The target is a tail fiber assembly protein from Herbaspirillum.

Target sequence: MQTFAIIEKDMVVNIVLSDDTEQLARGLAQGQRAEGLPTDSSVAIGDRYAKGKFISCDRSPAPLALDMEQVLARNKVTYTGLMTIAGMAIEPLKDAAELGQATAEELSALAAWRQYRIDLSRVNLSADPVEWPAEPSATP

Starting nanobody binder, numbered sequentially along the chain: QVQLQESGGGLVQAGGSLRLSCAASGSTISGKIVGWYRQAPGKQREFVAISVRFINVAAGSVKGRFTISRDNAKNTVYLQMNSLEPEDTAVYYCNVQGKRENYWGQGTQVTVSA

In silico complex, binder last:
């Protein structure tokens, strides 16, 4: 096994492992080439390759956190999905209980799903990450 | 340390499809929040899709077109991207969140031509 840099237009676009250079070459897209890397190479995606040498680019680290607007958007969509599923689980159980037709297992599930929905309503949607409540063990 | 490697990016015509993969190593993704984010030139990184608890969710702009999935046995996260539009052009990043940890891949470029 050897590490290879996949190069396109003088840029490292991927780093792969291979033990078969002919197979690796056949798998390259048009305009790509592979250059072998030493075991302890520091070459990374985004580096340049020019005149037989790898040139480190000045890499800013990726942002550590999302913008707050994106955090809220993600959390609101997640909340809505979980809340919808909780409601769908609750409604037939509630109907069975109200009609006096619920089994003991159904009454227990109803209580667990109602507690889950309460826990969901109290989640801090501004947190990153949110600690989402675990789903009730409602599957048979 | 979790290490994430994205693949599957490339150039595609509008209306086309791509499937992105994110291979995780160093720790399991099982039980963790996993997701895909993207950053277009000159814009902030934005949420695309996540898998959390028993649901998968997507941003409104890609809902119905993009689907996140995961294979915990292969320690891999996927993003199926259908009906691609030029506005989907961005670097796509894989993310894994534990309780105290937040790991990002290096990204894979997706370019959608008109």
């Amino acid at each position: 096994m050897q590490t290879f840099a996949i190069i396109e237009k003088d840029m490292v676009v991927n780093i792969v492992l291979s033990d078969d250079t002919e197979q690796l070459a056949r798998g390259l897209a048009q305009g790509q080439r592979a250059e072998g890397l030493p075991t302890d190479s520091s070459v990374a995606i985004g580096d340049r390759y020019a005149k037989g040498k790898f040139i480190s680019c000045d890499r800013s680290p990726a942002p550590l956190a999302l913008d707050m607007e994106q955090v809220l958007a993600r959390n609101k969509v997640t909340y809505t999905g979980l809340m919808t599923i909780a409601g769908m689980a609750i409604e037939p159980l509630k109907d069975a209980a109200e009609l006096g037709q619920a089994t003991a297992e159904e009454l227990s599930a109803l209580a667990a799903w109602r507690q889950y929905r309460i826990d969901l309503s109290r989640v801090n949607l501004s947190a990153d990450p949110v600690e989402w409540p675990a789903e009730p063990s409602a599957t048979p | 340390q979790v290490q994430l490697q994205e693949s599957g990016g490339g150039l595609v015509q509008a209306g086309g499809s791509l499937r992105l993969s994110c291979a995780a190593s160093g720790s399991t993704i099982s039980g963790k929040i996993v997701g895909w984010y993207r950053q277009a030139p000159g814009k902030q990184r934005e949420f695309v899709a996540i898998s959390v608890r028993f649901i998968n969710v997507a941003a409104g702009s890609v809902k119905g077109r993009f689907t996140i999935s995961r294979d915990n046995a292969k320690n891999t996260v996927y993003l199926q991207m259908n009906s691609l539009e030029p506005e989907d052009t961005a670097v796509y990043y894989c993310n894994v969140q534990g309780k105290r940890e937040n790991y990002w891949g290096q990204g894979t470029q997706v370019t959608v031509s008109a």

All structures and outcomes here are computed, and none is measured by experiment.

## Mutant 1

Does F54I+N102F+Y103D help or hurt the nanobody's binding to the target?

Prediction: It hurts, and the starting design remains the incumbent. In the binder's CDR2 loop, Phe54 lies against target Leu82, Ile85, Tyr116 and Glu135, whereas Ile54 only grazes Met88. In CDR3, Phe102 gains contact with target Arg74 and Pro129, and position 103 has no steady partner before or after. The binder shifts and CDR2 lets go of target Trp132 and Ala134, so that loop's losses may outweigh the gains elsewhere.

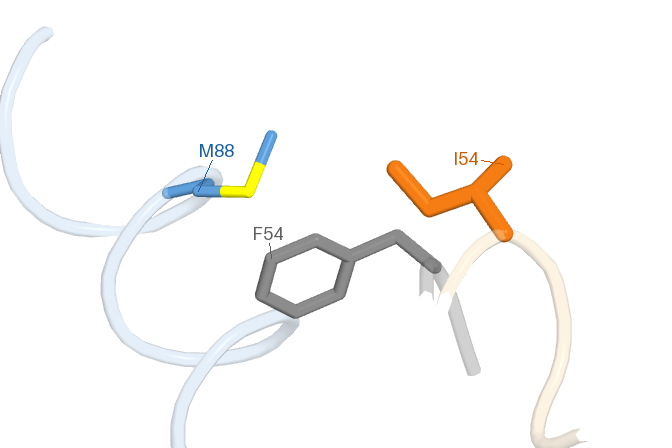
F54I near target Met88, with the old binder laid onto the new pose, the old side chain gray, the new one orange and the target blue. These views use one predicted model apiece and draw its polar contacts as dashes; a bond that most other predictions lack is treated as absent in the text.

## Mutant 2

What does I55T do to affinity for the target?

Prediction: It lowers it sharply. Ile55 in CDR2 rests on a helical patch formed by target Gly81, Leu82 and Ile85. With threonine there, the binder cannot be placed reliably. Threonine is smaller and carries a hydroxyl, which probably suits this nonpolar surface poorly.

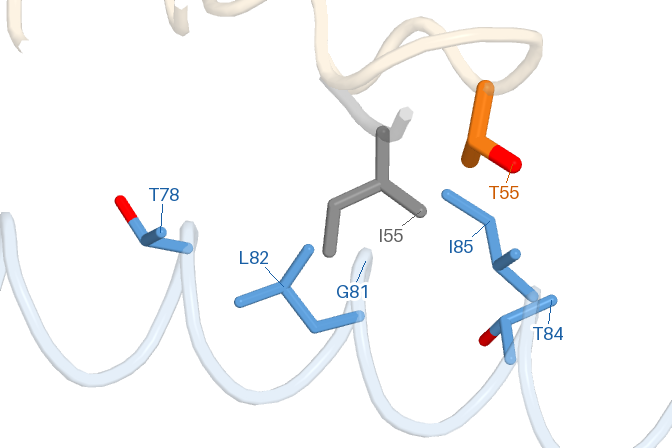
I55T beside target Thr78, Gly81, Leu82, Thr84 and Ile85.

## Mutant 3

Is the V57L mutant likely to gain or lose affinity?

Prediction: It is likely to lose a great deal. Val57 in CDR2 sits against target Val77 and Thr78, and the leucine mutant has no dependable binding position. Both side chains are hydrophobic, so the trouble may be shape: leucine reaches farther and branches one carbon later.

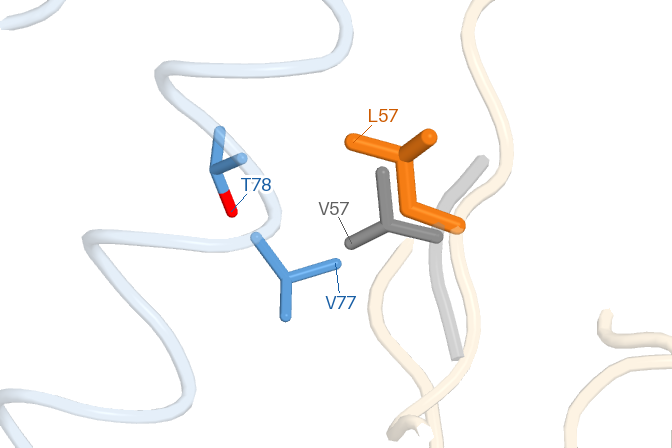
V57L laid onto the earlier pose, beside target Val77 and Thr78.

## Mutant 4

Does V52T+F54I+N102F help or hurt binding?

Prediction: It helps, and this mutant becomes the incumbent. In CDR2, Val52 touches target Thr78 and Trp132, while Thr52 instead hydrogen-bonds to Glu135. Binder Ile54 keeps most of the phenylalanine's partners, exchanging target Tyr116 for Trp113. Binder Phe102 lies on target Pro129, whereas Asn102 only brushes Leu64. As the pose shifts, binder Arg53 moves its hydrogen bond from the target backbone at Trp132 to Pro136.

F54I and N102F also occur in Mutant 1, so the new hydroxyl at 52 may help them settle, although V52T is not tested alone.

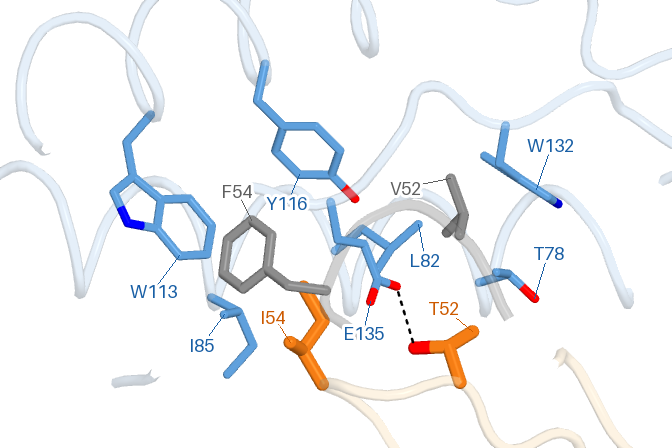
V52T+F54I among target Thr78, Leu82, Ile85, Trp113, Tyr116, Trp132 and Glu135.

## Mutant 5

What does R53N+I55S+A58W do to affinity?

Prediction: It lowers it greatly, leaving no trustworthy model of the complex. Binder Arg53 forms a salt bridge with target Glu135, which neutral asparagine cannot replace. Serine removes most of the side chain that binder Ile55 lays on the target helix, and tryptophan adds bulk where binder Ala58 just reaches target Val77. Any of these CDR2 changes could contribute.

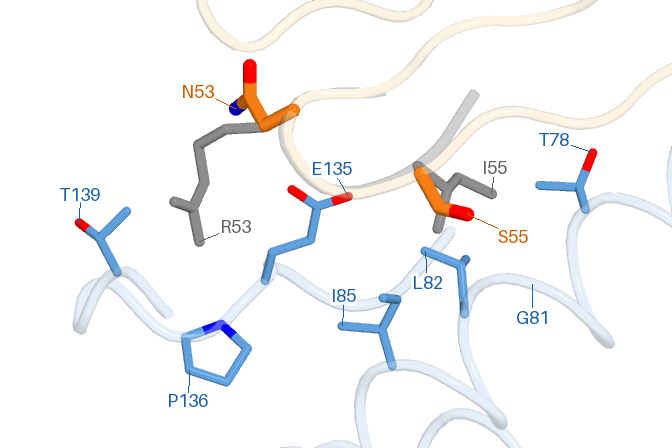
R53N+I55S laid onto the earlier pose, near target Gly81, Leu82, Ile85, Glu135 and Pro136.

## Mutant 6

Is T52I+G98A+K99R likely to gain or lose affinity?

Prediction: A large loss is likely, and no reliable pose emerges. Isoleucine lacks the hydroxyl that lets binder Thr52 bond to target Glu135. That is a plausible cause, but the CDR3 mutations could also alter the loop, even though Gly98 has no steady contact and Lys99 only skims target Pro129.

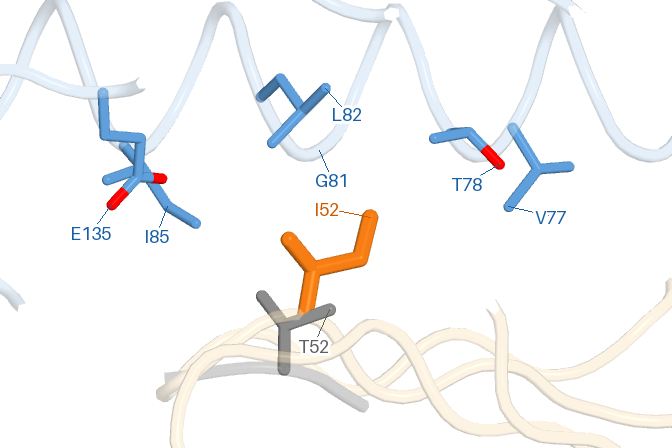
T52I with target Val77, Thr78, Gly81, Leu82, Ile85 and Glu135.

## Mutant 7

Does T52R+V57Y+Q97Y help or hurt binding?

Prediction: It hurts badly, and the binder's placement becomes uncertain. In the incumbent, Thr52 bonds to target Glu135, Val57 meets target Val77, and Gln97 in CDR3 rests on target Pro129 while hydrogen-bonding to the Val130 backbone. All three replacements are larger and may crowd these sites.

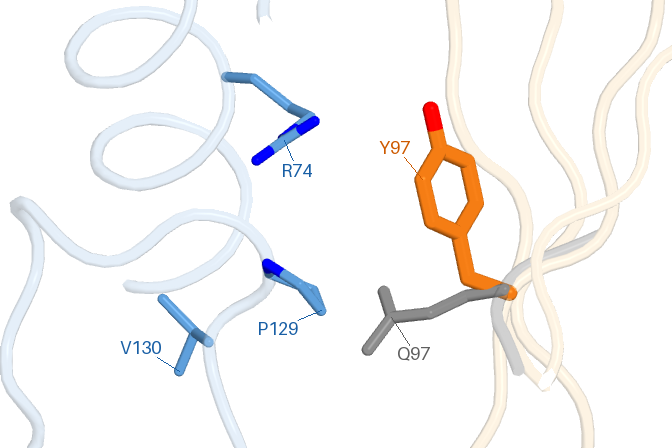
Q97Y laid onto the earlier pose, near target Arg74, Pro129 and Val130.

## Mutant 8

How does T52R+I55V+F102P affect affinity?

Prediction: It lowers it steeply, with no convincing bound arrangement. Arginine again replaces the short hydrogen-bonding partner of target Glu135. Valine trims a carbon from binder Ile55 on the helical patch, and proline removes the aromatic ring that covers target Pro129 while constraining CDR3. Their separate effects are unknown.

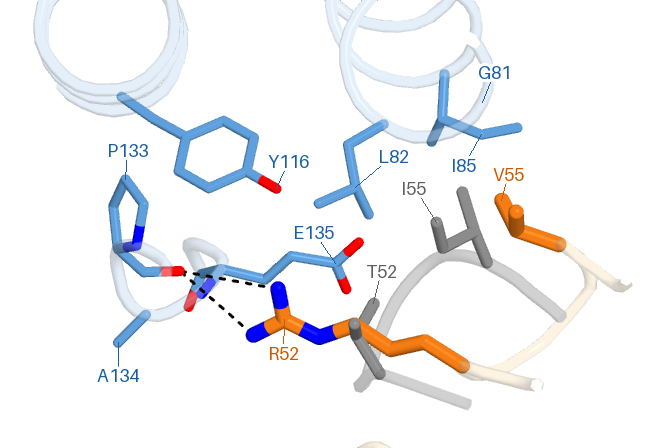
T52R+I55V near target Gly81, Leu82, Ile85, Tyr116 and Glu135.

## Mutant 9

Is the Y103D mutant likely to gain or lose affinity?

Prediction: It is likely to gain, and Y103D joins the incumbent. Tyr103 in CDR3 leans on target Leu17, while Asp103 has no steady partner. The pose shifts, separating binder Gln3 from target Met1 and binder Gly105 from target Asn14. These lost contacts do not explain the gain. Y103D is also part of Mutant 1, a reminder that a losing combination can contain a mutation that is useful in another setting.

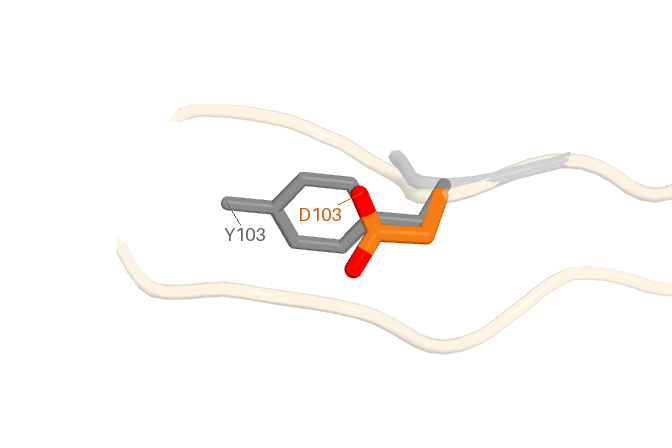
Y103D with the old binder laid onto the new pose and no target residue close enough to draw.

## Mutant 10

Does R53G+V57I+F102Y help or hurt binding?

Prediction: It hurts severely. Binder Tyr102 adds hydrogen bonds to target Arg74 and Asp128, and binder Ile57 reaches target Thr78 as well as Val77. However, binder Gly53 gives up the arginine's salt bridge to target Glu135, its hydrogen bond to Pro136 and its contact with Ala138. The pose shifts and binder Ile55 leaves target Thr78. The new hydrogen bonds apparently cannot make up for these losses.

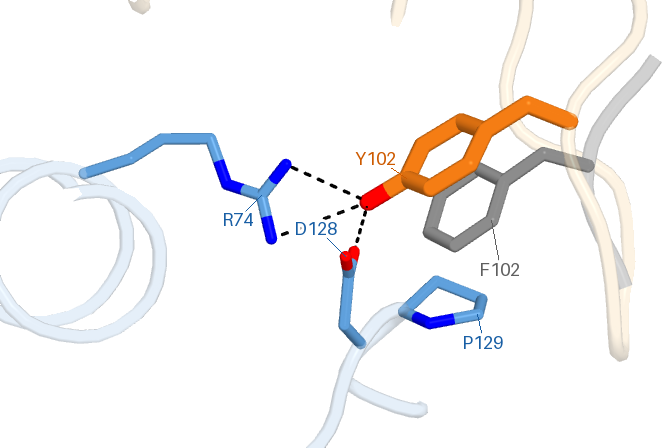
F102Y with target Arg74, Asp128 and Pro129.

## Mutant 11

What does V57I alone do to affinity?

Prediction: It leaves it about unchanged, so the incumbent keeps Val57. Either side chain touches target Val77, and a new backbone hydrogen bond from binder Gln109 to target Asn14 brings no clear benefit. Isoleucine, like valine, branches next to the backbone, which may be why it fits where leucine does not. This result also points to R53G, F102Y or both as the problem in Mutant 10.

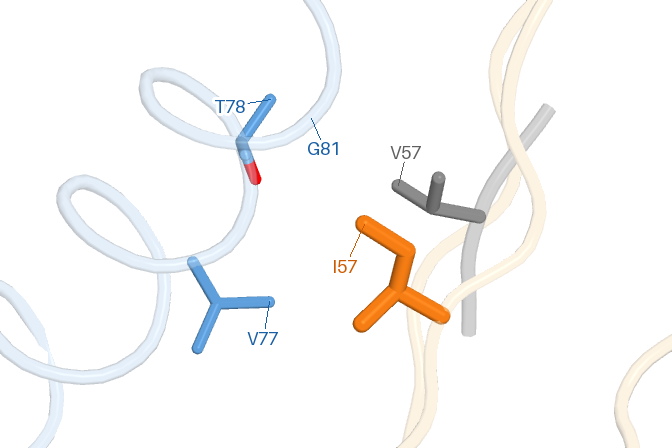
V57I beside target Val77, Thr78 and Gly81.

## Mutant 12

Is S30G+I33P+V57I+E101V likely to gain or lose affinity?

Prediction: It is likely to gain, and all four mutations pass into the incumbent. In CDR1, position 30 has no steady contact either way, and Pro33 touches target Trp132 more lightly than Ile33 does. Binder Ile57 stays on target Val77, and Val101 in CDR3 only grazes target Pro129, as the glutamate does. The pose shifts, with packing lost between binder Gln44 and target Asp67 and between binder Ile50 and target Arg74.

The contacts offer no clear reason for the improvement. Glycine and proline might reshape CDR1, but no single mutation can take the credit.

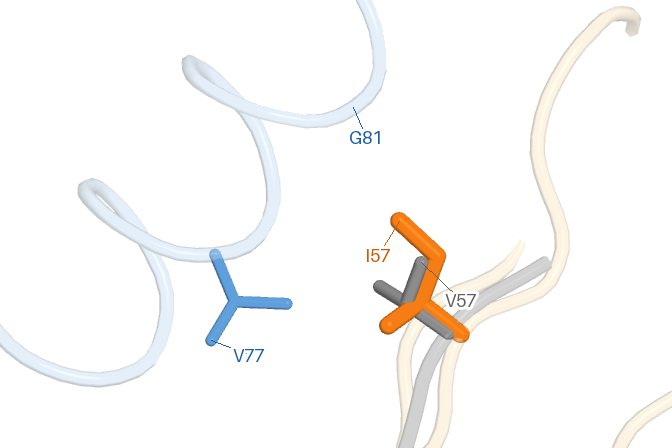
V57I near target Val77 and Gly81, with the old binder laid onto the new pose.

## Mutant 13

Does I50H+I55T+R100V+F102S help or hurt binding?

Prediction: It hurts greatly, and the complex cannot be modelled with confidence. Binder Ile50 and Arg100 make only glancing contacts, so the other two mutations are likelier causes. I55T is damaging alone in Mutant 2, and F102S removes a ring that now lies against target Arg74, Asp128 and Pro129.

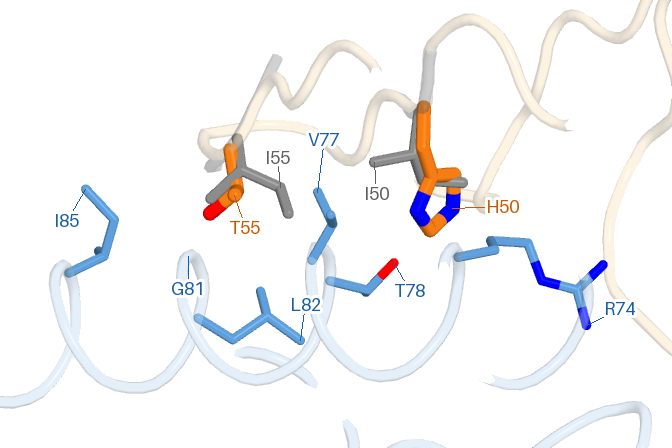
I50H+I55T laid onto the earlier pose, near target Arg74, Val77, Thr78, Gly81, Leu82 and Ile85.

## Mutant 14

What does P33S+I50M+R53S do to affinity?

Prediction: It lowers it by a wide margin, and no dependable pose is found. Binder Pro33 and Ile50 are only lightly engaged, while Arg53 holds both target Glu135 and the Pro136 backbone. Serine has neither arginine's charge nor its reach, so R53S is a reasonable suspect, though it is not isolated here.

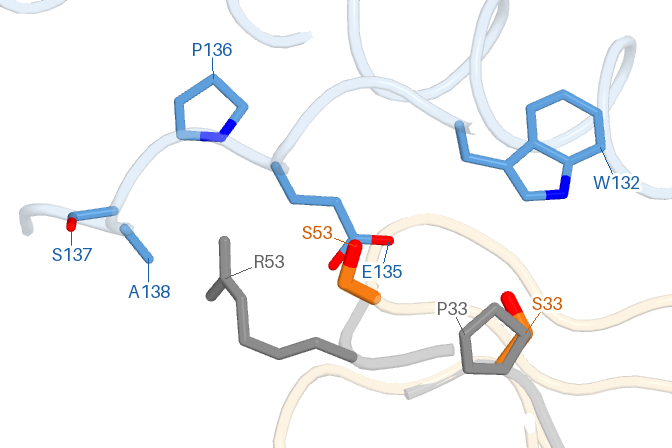
P33S+R53S laid onto the earlier pose, near target Trp132, Glu135 and Pro136.

## Mutant 15

Is R53Q+I57Y+Q97Y+F102Y likely to gain or lose affinity?

Prediction: It is likely to lose heavily, and its binding position is unresolved. Glutamine at binder position 53 cannot form the salt bridge to target Glu135. The tyrosines add bulk beside target Val77, replace the glutamine that bonds to target Val130, and put a hydroxyl on the ring near target Asp128. Each appears in an earlier losing combination, but never alone.

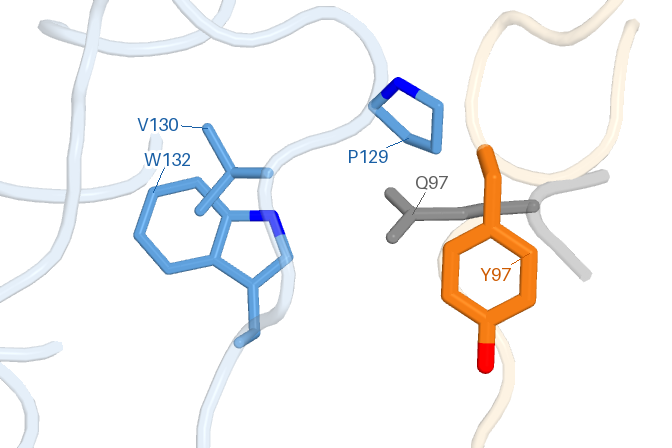
Q97Y laid onto the earlier pose, near target Pro129, Val130 and Trp132.

## What this target wants from a binder

The best design overall is Mutant 12, which carries S30G+I33P+V52T+F54I+V57I+E101V+N102F+Y103D. It is predicted to bind far better than the starting nanobody, with a confidently modelled interface.

Final sequence: QVQLQESGGGLVQAGGSLRLSCAASGSTIGGKPVGWYRQAPGKQREFVAISTRIINIAAGSVKGRFTISRDNAKNTVYLQMNSLEPEDTAVYYCNVQGKRVFDWGQGTQVTVSA

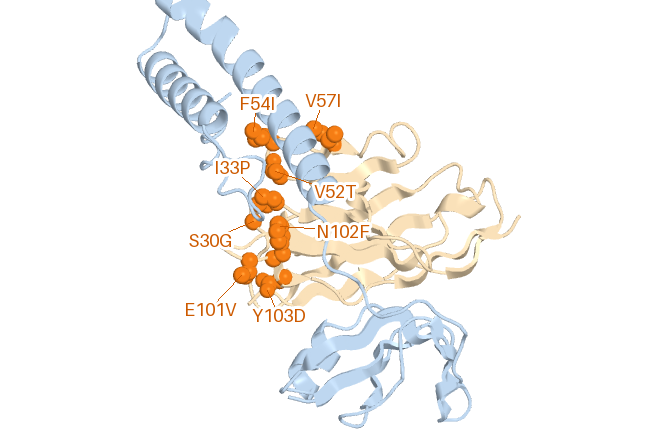
The final complex, with the target pale blue, the binder pale orange and side chains that differ from the start as orange spheres.

The predictions favor branched hydrophobic side chains in CDR2: Ile54 against target Leu82, Ile85 and Trp113, Ile55 against Thr78, Gly81 and Leu82, and valine or isoleucine at 57 against Val77. Next to these, they favor a small hydroxyl group at 52 and a long, positive arginine at 53, both engaging target Glu135.

In CDR3, the favored pattern is Gln97 bonding to the target Val130 backbone, Phe102 covering target Arg74, Asp128 and Pro129, and aspartate rather than tyrosine at 103. Binder framework residues Tyr37, Arg45, Glu46, Phe47 and Tyr93 contact the target between Pro63 and Val77, but their tolerance for change is untested.

The predictions argue most directly against threonine at binder position 55 and leucine at 57. On the weaker evidence of combined mutations, they also disfavor replacing Arg53, putting isoleucine or arginine at 52, placing tyrosine at 57 or 97, and giving up Phe102.